Researcher: The target is a pentatricopeptide repeat-containing protein from Rotaria: MSITLTITNKSNYIYATMLKGLISNNMPTKVLDLFDEMNIEPNQAILAVLFSACSQVGNDRAMKIGRKLLNQMPKNFLNDNKLLTSAINMLMRFGDVRSAENLFQMIQKRT

The starting antibody Fv is: VH: QITLKESGPTLVKPTQTLTLTCTFSGFSLTGPYVGISWIRQPPGKALEWLALITGRDDTENNPSLKSRLTVTKDTSKNQVVLTMTNMDPVDTATYYCARGGITGLLRYWGQGTLVTVSS VL: DIQMTQSPSSLSTSVGDRVTITCRASQGIAGALAWYQQKPGKAPKLLIYEASELASGVASRFSGSGSGTDFTFTISSLQPEDVATYFCQQYDDTPYTFGQGTKLEIK

Predicted starting complex, target first:
Amino acid sequence: MSITLTITNKSNYIYATMLKGLISNNMPTKVLDLFDEMNIEPNQAILAVLFSACSQVGNDRAMKIGRKLLNQMPKNFLNDNKLLTSAINMLMRFGDVRSAENLFQMIQKRT
Amino acid sequence: QITLKESGPTLVKPTQTLTLTCTFSGFSLTGPYVGISWIRQPPGKALEWLALITGRDDTENNPSLKSRLTVTKDTSKNQVVLTMTNMDPVDTATYYCARGGITGLLRYWGQGTLVTVSS
Amino acid sequence: DIQMTQSPSSLSTSVGDRVTITCRASQGIAGALAWYQQKPGKAPKLLIYEASELASGVASRFSGSGSGTDFTFTISSLQPEDVATYFCQQYDDTPYTFGQGTKLEIK
Repeated sequence: MSITLTITNKSNYIYATMLKGLISNNMPTKVLDLFDEMNIEPNQAILAVLFSACSQVGNDRAMKIGRKLLNQMPKNFLNDNKLLTSAINMLMRFGDVRSAENLFQMIQKRT
Repeated sequence: QITLKESGPTLVKPTQTLTLTCTFSGFSLTGPYVGISWIRQPPGKALEWLALITGRDDTENNPSLKSRLTVTKDTSKNQVVLTMTNMDPVDTATYYCARGGITGLLRYWGQGTLVTVSS
Repeated sequence: DIQMTQSPSSLSTSVGDRVTITCRASQGIAGALAWYQQKPGKAPKLLIYEASELASGVASRFSGSGSGTDFTFTISSLQPEDVATYFCQQYDDTPYTFGQGTKLEIK
């Protein structure tokens, strides 16, 4: 039985707690499953966890999902250096050094 | 609980414009990672994906239907609207709305509404 | 567009039998494949996603496997309530596309 069958509350706090717990228990595939069933939009903290999960899973499907998450990211999230660091780490794990370098240069331009 | 329900006319004459409304509850359509797709199924035939819209008004239409499709939303009413121009008898189908995410998986479906196009 | 070719188009077998349905994508879809059950007059019901993951509340006799372009859906022991049409769907890239369906009947 999937853990996602027991989540009936529509709270960012509940989802973030579950997602972080799944990462801590080395279950990154379950993070992506729970995200797919979520009924709310991820905030920056959740999105950073999603980038980490995609990086840990590391297969072709996770790479496509991770790239889609990054490409569709709201522009105002681009000011969050911790979030961008999570995305850079993900892209490096995918072997996409050029995209990672582009994000890294965005962080450097701010100081 | 996530629910979706399609509403609109059940009979349309050829050349008319079809307008269908999807009323949803149990989730927010406010950001780029959740969307509503429209899918149709002619009687006895395969499903055909038509279009999607996200909470940030990103839209994508099936290229086989070119510019016949417009999808809009009214988040204050929890509604998504499909408009399909120049209806033809071959467009007779059951029309569904479905909630999906960035993954593209259509996890939650409405009950569907049959639209018949005839004189 | 990614074309989905499903086989067989219909299948008639006995209660308790193992049922196998295949789906082939015209290009790699990296496991972004779902299987649906559809009964007459009803919306499709999601059974399997990501090629092999069982959807919530779905009986364990249903399973899926495959990757890349070749995918298989299995009912380990056919039950009377499993009479339906079954579809595969790719969701790797738009337009999302469906197989033509397999009508499953009991002898």

Where do they meet?

Modeller: At a hydrophobic patch around target Phe35, Pro42 and Leu69, flanked by acidic Asp33, Asp36 and Glu37 and basic Arg61 and Lys64. Target residues have no prefix, while H: and L: mark the antibody's heavy and light chains, each numbered sequentially. All structures and binding changes here are computed, with no confirming measurement.

Researcher: The first trial puts threonine in place of H:Tyr33, glutamine in place of H:Val34 and arginine in place of H:Leu105. What happens?

Modeller: The tyrosine nestles against Pro42, Leu47 and Leu69, the valine meets Glu41, and the leucine grazes Asp36. Predicted affinity is lower with these mutations. The arginine forms salt bridges with the acidic patch, but the antibody shifts, and threonine covers less hydrophobic surface. Losing the ring probably outweighs the new charge pairs.

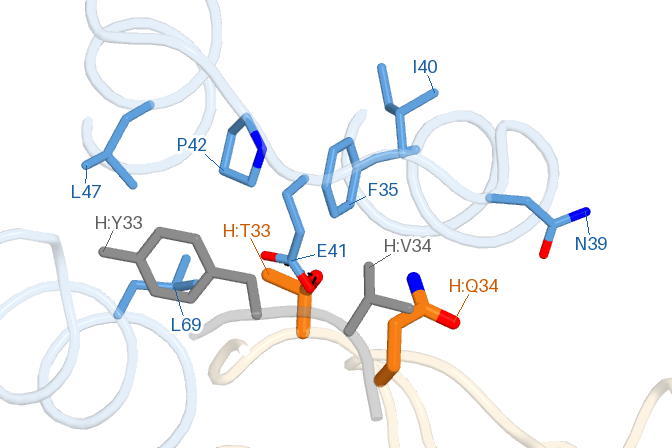
Threonine in place of H:Tyr33 and glutamine in place of H:Val34 near Glu41 and Pro42, with old side chains gray, new ones orange and target residues blue. These views use one predicted model apiece and draw its polar contacts as dashes; a bond that most other predictions lack is treated as absent in the text.

Researcher: What about isoleucine in place of H:Phe27, valine in place of H:Leu105 and phenylalanine in place of L:Tyr91?

Modeller: The originals touch Asn39, Asp36 (faintly) and Arg61, respectively. Computed binding is about the same, so the starting design stays. Each replacement keeps the same neighbour, suggesting these positions tolerate other nonpolar side chains.

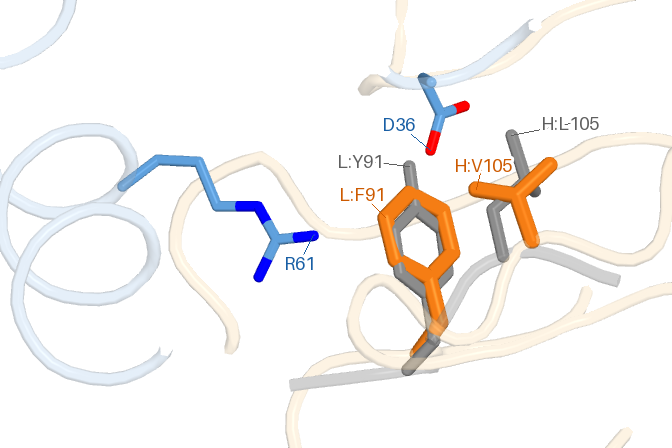
Phenylalanine in place of L:Tyr91 and valine in place of H:Leu105, with Arg61 and Asp36.

Researcher: And serine in place of H:Thr103, with glutamate in place of L:Asp93?

Modeller: The threonine hydrogen-bonds to Asp36 and Arg61 and rests against Ile65; the aspartate has no stable partner. This pair is predicted to boost binding and becomes the running best. Serine gives up Ile65 but keeps those bonds and adds one from its backbone to Asp36, perhaps fitting closer without the methyl group. The glutamate makes no lasting contact here, though it may contribute.

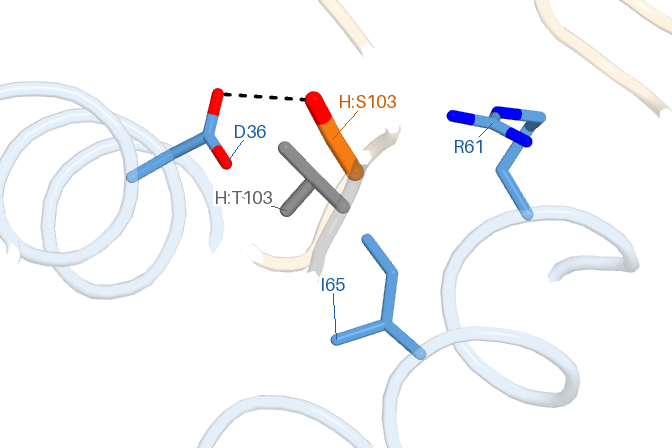
Serine in place of H:Thr103, beside Asp36, Arg61 and Ile65.

Researcher: What follows from serine in place of both H:Gly35 and H:Gly100, plus isoleucine in place of L:Ala30?

Modeller: The alanine touches Arg61; of the glycines, only H:Gly100 even brushes the target, at Asn39. Computed binding goes up, and all three mutations carry forward. Isoleucine spreads across Asp60, Arg61 and Lys64, plausibly using the carbon stretches of those charged side chains. Neither serine holds a target contact, so any effect of theirs is probably indirect.

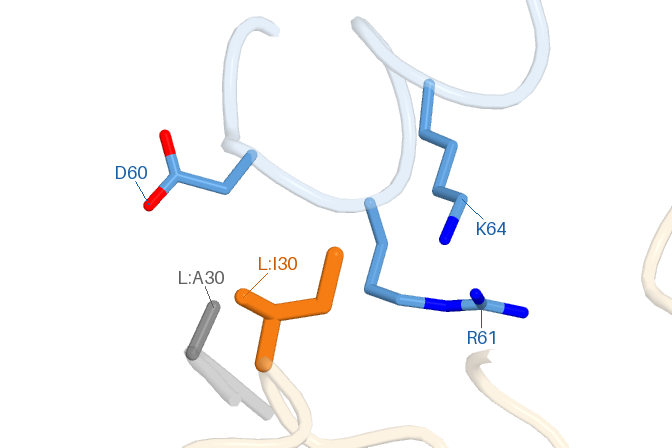
Isoleucine in place of L:Ala30, with Asp60, Arg61 and Lys64.

Researcher: How about glutamine in place of H:Gly101, tyrosine in place of L:Glu50 and leucine in place of L:Ser56?

Modeller: The glycine skims Asp36, the glutamate forms a salt bridge with Arg61, and the serine has no partner. Predicted affinity is far lower. The antibody shifts, glutamine meets Asn39, and leucine stays unengaged. Tyrosine hydrogen-bonds to Arg61 but cannot balance its charge. That loss, or crowding at the former glycine, could be responsible.

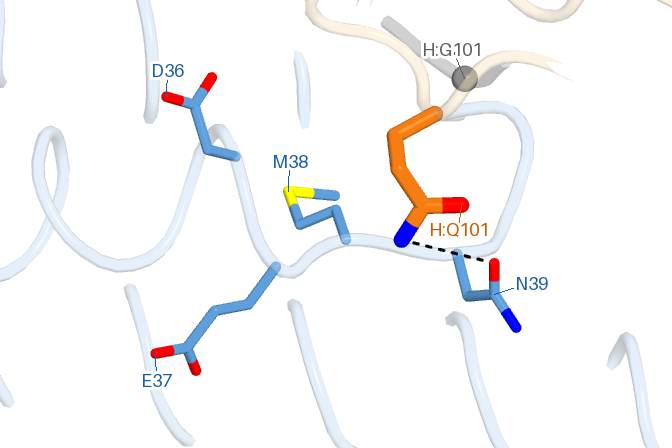
Glutamine in place of H:Gly101 near Asp36 and Asn39, with the old binder overlaid on the new pose.

Researcher: What do tyrosine in place of H:Arg107 and arginine in place of L:Glu50 do?

Modeller: H:Arg107 pairs with Asp33 and Asp36, and L:Glu50 with Arg61. Computed binding goes down sharply. Tyrosine merely leans on Glu37, while the new arginine reaches Asp33 but sits near the positive Arg61. Both mutations likely spoil the charge match.

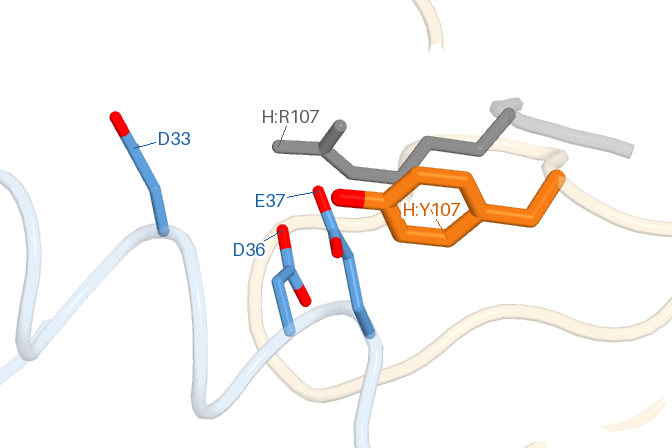
Tyrosine in place of H:Arg107, with Asp33, Asp36 and Glu37.

Researcher: And serine in place of H:Thr30, alanine in place of H:Pro32 and valine in place of H:Ile36?

Modeller: The threonine grazes Glu41, the proline rests on Gln72, and the isoleucine is outside the interface. Predicted affinity is essentially unchanged, and the running best stands. Serine still grazes Glu41 and alanine only brushes Gln72, so the trimmed atoms seem to contribute little here.

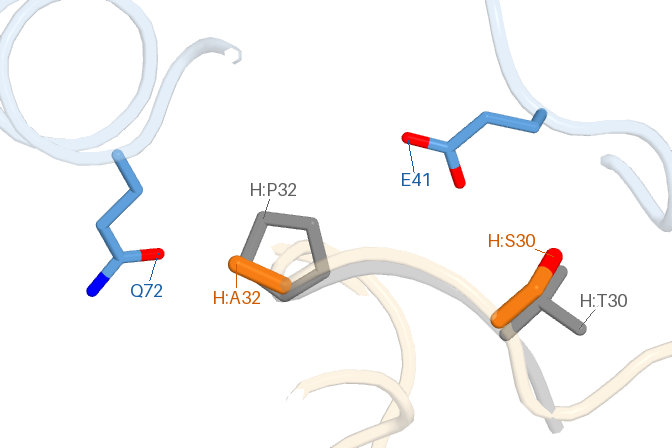
Alanine in place of H:Pro32 and serine in place of H:Thr30, near Gln72 and Glu41.

Researcher: Next is phenylalanine in place of H:Tyr33, arginine in place of H:Glu60 and serine in place of L:Glu53. How does that fare?

Modeller: The tyrosine sits in the hydrophobic patch, hydrogen-bonding to the backbone of Leu69 and Met73; neither glutamate has a steady contact. Predicted affinity is higher, making this the running best. Phenylalanine forfeits those bonds but adds packing against Leu47, Met73 and Pro74. The patch may prefer a wholly nonpolar ring, although the other mutations, still without contacts, could act through overall charge.

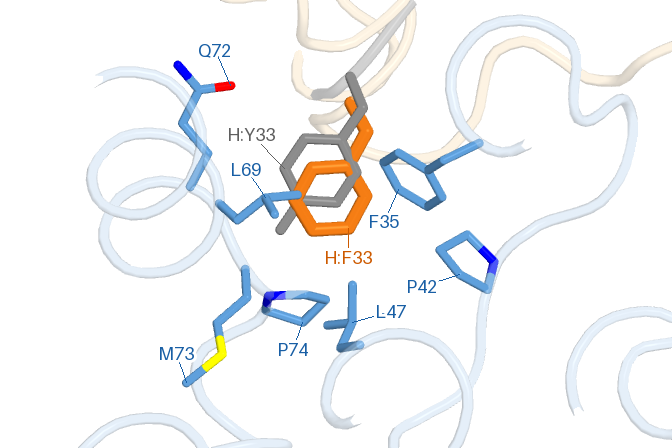
Phenylalanine in place of H:Tyr33, among Phe35, Leu47, Leu69, Met73 and Pro74.

Researcher: What about methionine in place of H:Ile102 and glutamate in place of L:Ala32?

Modeller: The isoleucine lies against Phe35, Lys68 and Leu69, its backbone bonding to Asp36 and Lys68; the alanine just reaches Arg61. The pair is predicted to diminish binding greatly. Methionine keeps the packing partners and glutamate pairs with Lys64, but hydrogen bonds to Asp36 from H:Met102 and H:Arg99 are missing. A disturbed heavy-chain CDR3 loop may explain it.

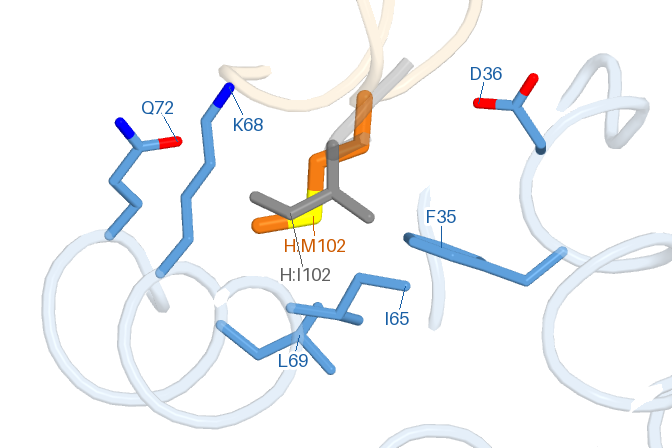
Methionine in place of H:Ile102, with Phe35, Asp36, Lys68 and Leu69.

Researcher: And tyrosine in place of H:Phe33, lysine in place of H:Gly101 and tyrosine in place of L:Ala32?

Modeller: The phenylalanine fills the hydrophobic patch, while the small residues skim Asp36 and Arg61. Computed binding goes down steeply. H:Tyr33 regains its bonds to the target backbone, lysine bonds to Met38 and Ile40, and L:Tyr32 to Arg61. Yet H:Ile102 and H:Ser103 lose their backbone bonds to Asp36, suggesting that added bulk displaces the loop.

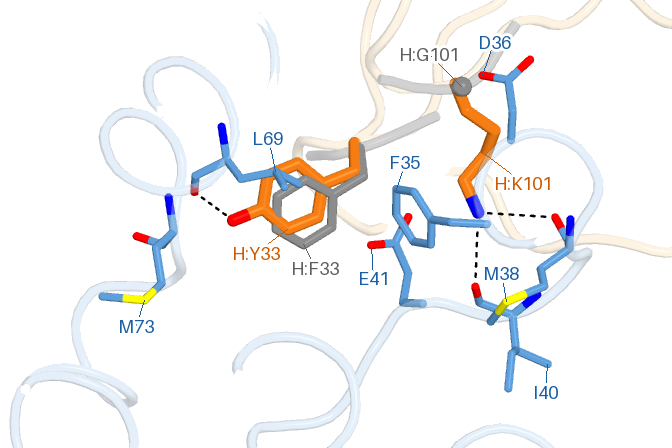
Tyrosine in place of H:Phe33 and lysine in place of H:Gly101, near Asp36, Met38, Ile40 and Leu69.

Researcher: What comes of serine in place of H:Thr30, threonine in place of H:Ser103 and glycine in place of L:Ile30?

Modeller: In the running best, H:Thr30 hydrogen-bonds to Glu41, H:Ser103 bonds to Asp36 and Arg61, and L:Ile30 covers Arg61 and Lys64. The variant has lower predicted affinity. H:Thr103 preserves its position's bonds, but the Glu41 bond fades and glycine reaches nothing. Those losses are plausible causes.

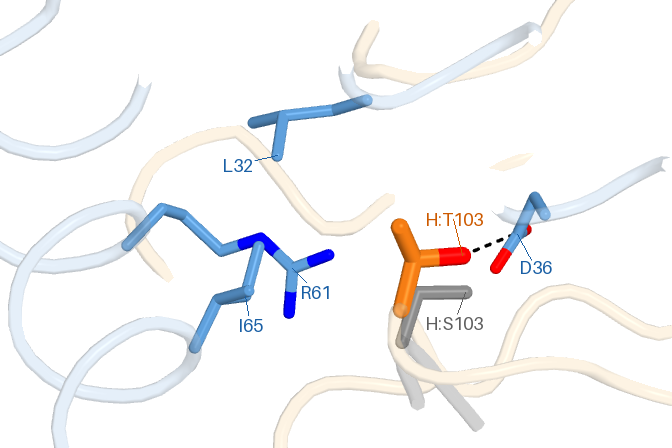
Threonine in place of H:Ser103, beside Asp36, Arg61 and Ile65.

Researcher: How about alanine in place of both H:Gly26 and H:Gly31?

Modeller: Their backbones hydrogen-bond to Asn39 and Glu41, respectively. Computed binding goes down. H:Ala26 keeps its bond, whereas H:Ala31 only rests against Glu41. Glycine may allow a loop shape that alanine adopts less easily.

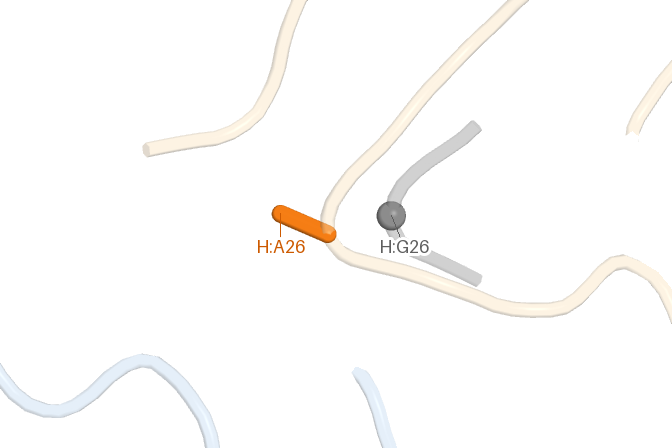
Alanine in place of H:Gly26, with no target residue close enough to be drawn.

Researcher: And alanine in place of H:Pro32, tyrosine in place of H:Phe33 and leucine in place of H:Ile102?

Modeller: The proline touches Gln72, and the other two share Phe35 and Leu69. These mutations are predicted to diminish binding. Most contacts survive, though tyrosine trades Pro74 for bonds to the target backbone, and H:Gly31 loses its Glu41 bond. The contacts offer no clear explanation.

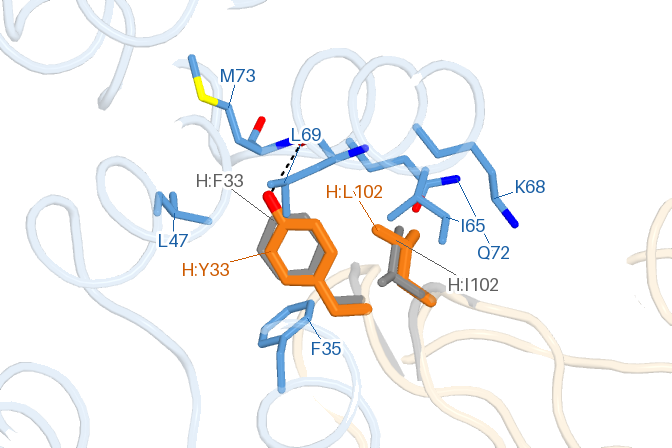
Tyrosine in place of H:Phe33 and leucine in place of H:Ile102, with Phe35, Lys68, Leu69 and Met73.

Researcher: What happens with proline in place of H:Gly26, phenylalanine in place of L:Tyr49 and arginine in place of L:Tyr91?

Modeller: The glycine hydrogen-bonds to Asn39 and L:Tyr49 to Asp33, while L:Tyr91 brushes Arg61. Predicted affinity is much lower. The antibody moves and both bonds vanish; phenylalanine lies along the acidic patch, and neither proline nor arginine holds a contact. A constrained backbone, a missing hydroxyl and positive charge near Arg61 could each matter.

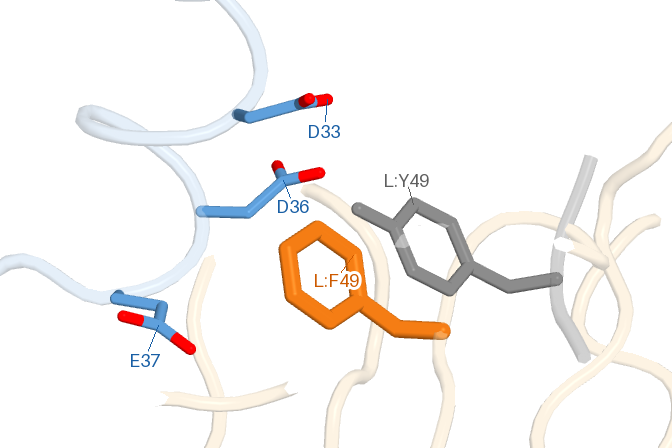
Phenylalanine in place of L:Tyr49, with Asp33, Asp36 and Glu37.

Researcher: And leucine in place of H:Phe27, with glutamine in place of H:Arg99?

Modeller: The phenylalanine rests on Asn39, and the arginine hydrogen-bonds to the backbone of Asp36 and Met38. Computed binding goes down markedly. Leucine hardly reaches Asn39, and glutamine bonds to Asn39 instead of the arginine's partners. It is probably too short to replace that anchor, though H:Gly26 and H:Gly31 also lose their bonds.

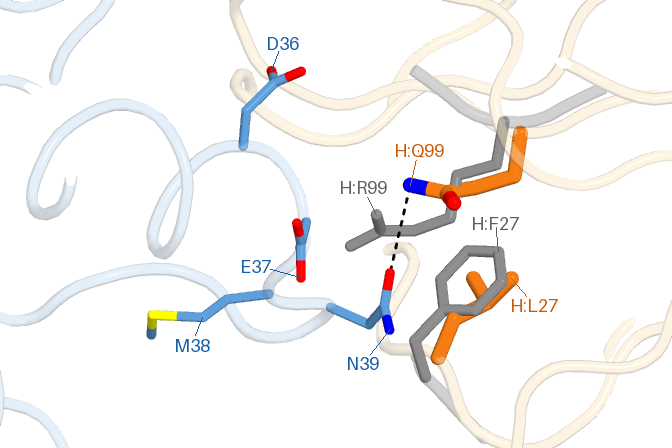
Glutamine in place of H:Arg99 and leucine in place of H:Phe27, near Asp36, Met38 and Asn39.

Researcher: Which design is best overall?

Modeller: The one from the eighth trial, with far higher predicted affinity than the start. It carries H:Phe33, H:Ser35, H:Arg60, H:Ser100, H:Ser103, L:Ile30, L:Ser53 and L:Glu93: VH: QITLKESGPTLVKPTQTLTLTCTFSGFSLTGPFVSISWIRQPPGKALEWLALITGRDDTRNNPSLKSRLTVTKDTSKNQVVLTMTNMDPVDTATYYCARSGISGLLRYWGQGTLVTVSS VL: DIQMTQSPSSLSTSVGDRVTITCRASQGIIGALAWYQQKPGKAPKLLIYEASSLASGVASRFSGSGSGTDFTFTISSLQPEDVATYFCQQYDETPYTFGQGTKLEIK

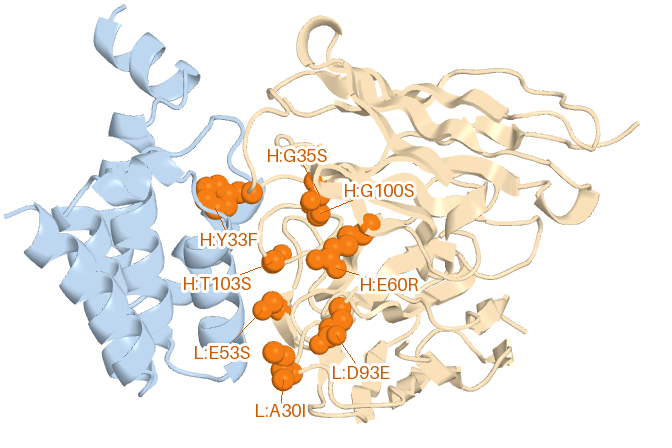
The final complex, with the target pale blue, the binder pale orange and side chains that differ from the start as orange spheres.

Researcher: What does this target want from a binder?

Modeller: The mutations come in groups, so individual preferences are inferred. The predictions favor an aromatic ring in the hydrophobic patch, preferably H:Phe33, with H:Ile102 alongside. They favor matched charges: H:Arg107 against the acidic patch, L:Glu50 against Arg61, and L:Asp92 and L:Glu93, which both pair with Lys64 in the final model. L:Ile30 adds nonpolar packing on those basic residues, while long H:Arg99, small H:Ser103 and the hydroxyl-bearing L:Tyr49 supply hydrogen bonds.

They disfavor combinations that remove the ring, break those charge pairs, enlarge H:Gly101 or L:Ala32, or replace H:Gly26 and H:Gly31. New contacts seem a poor trade when they cost the heavy-chain CDR3 its hydrogen bonds to Asp36.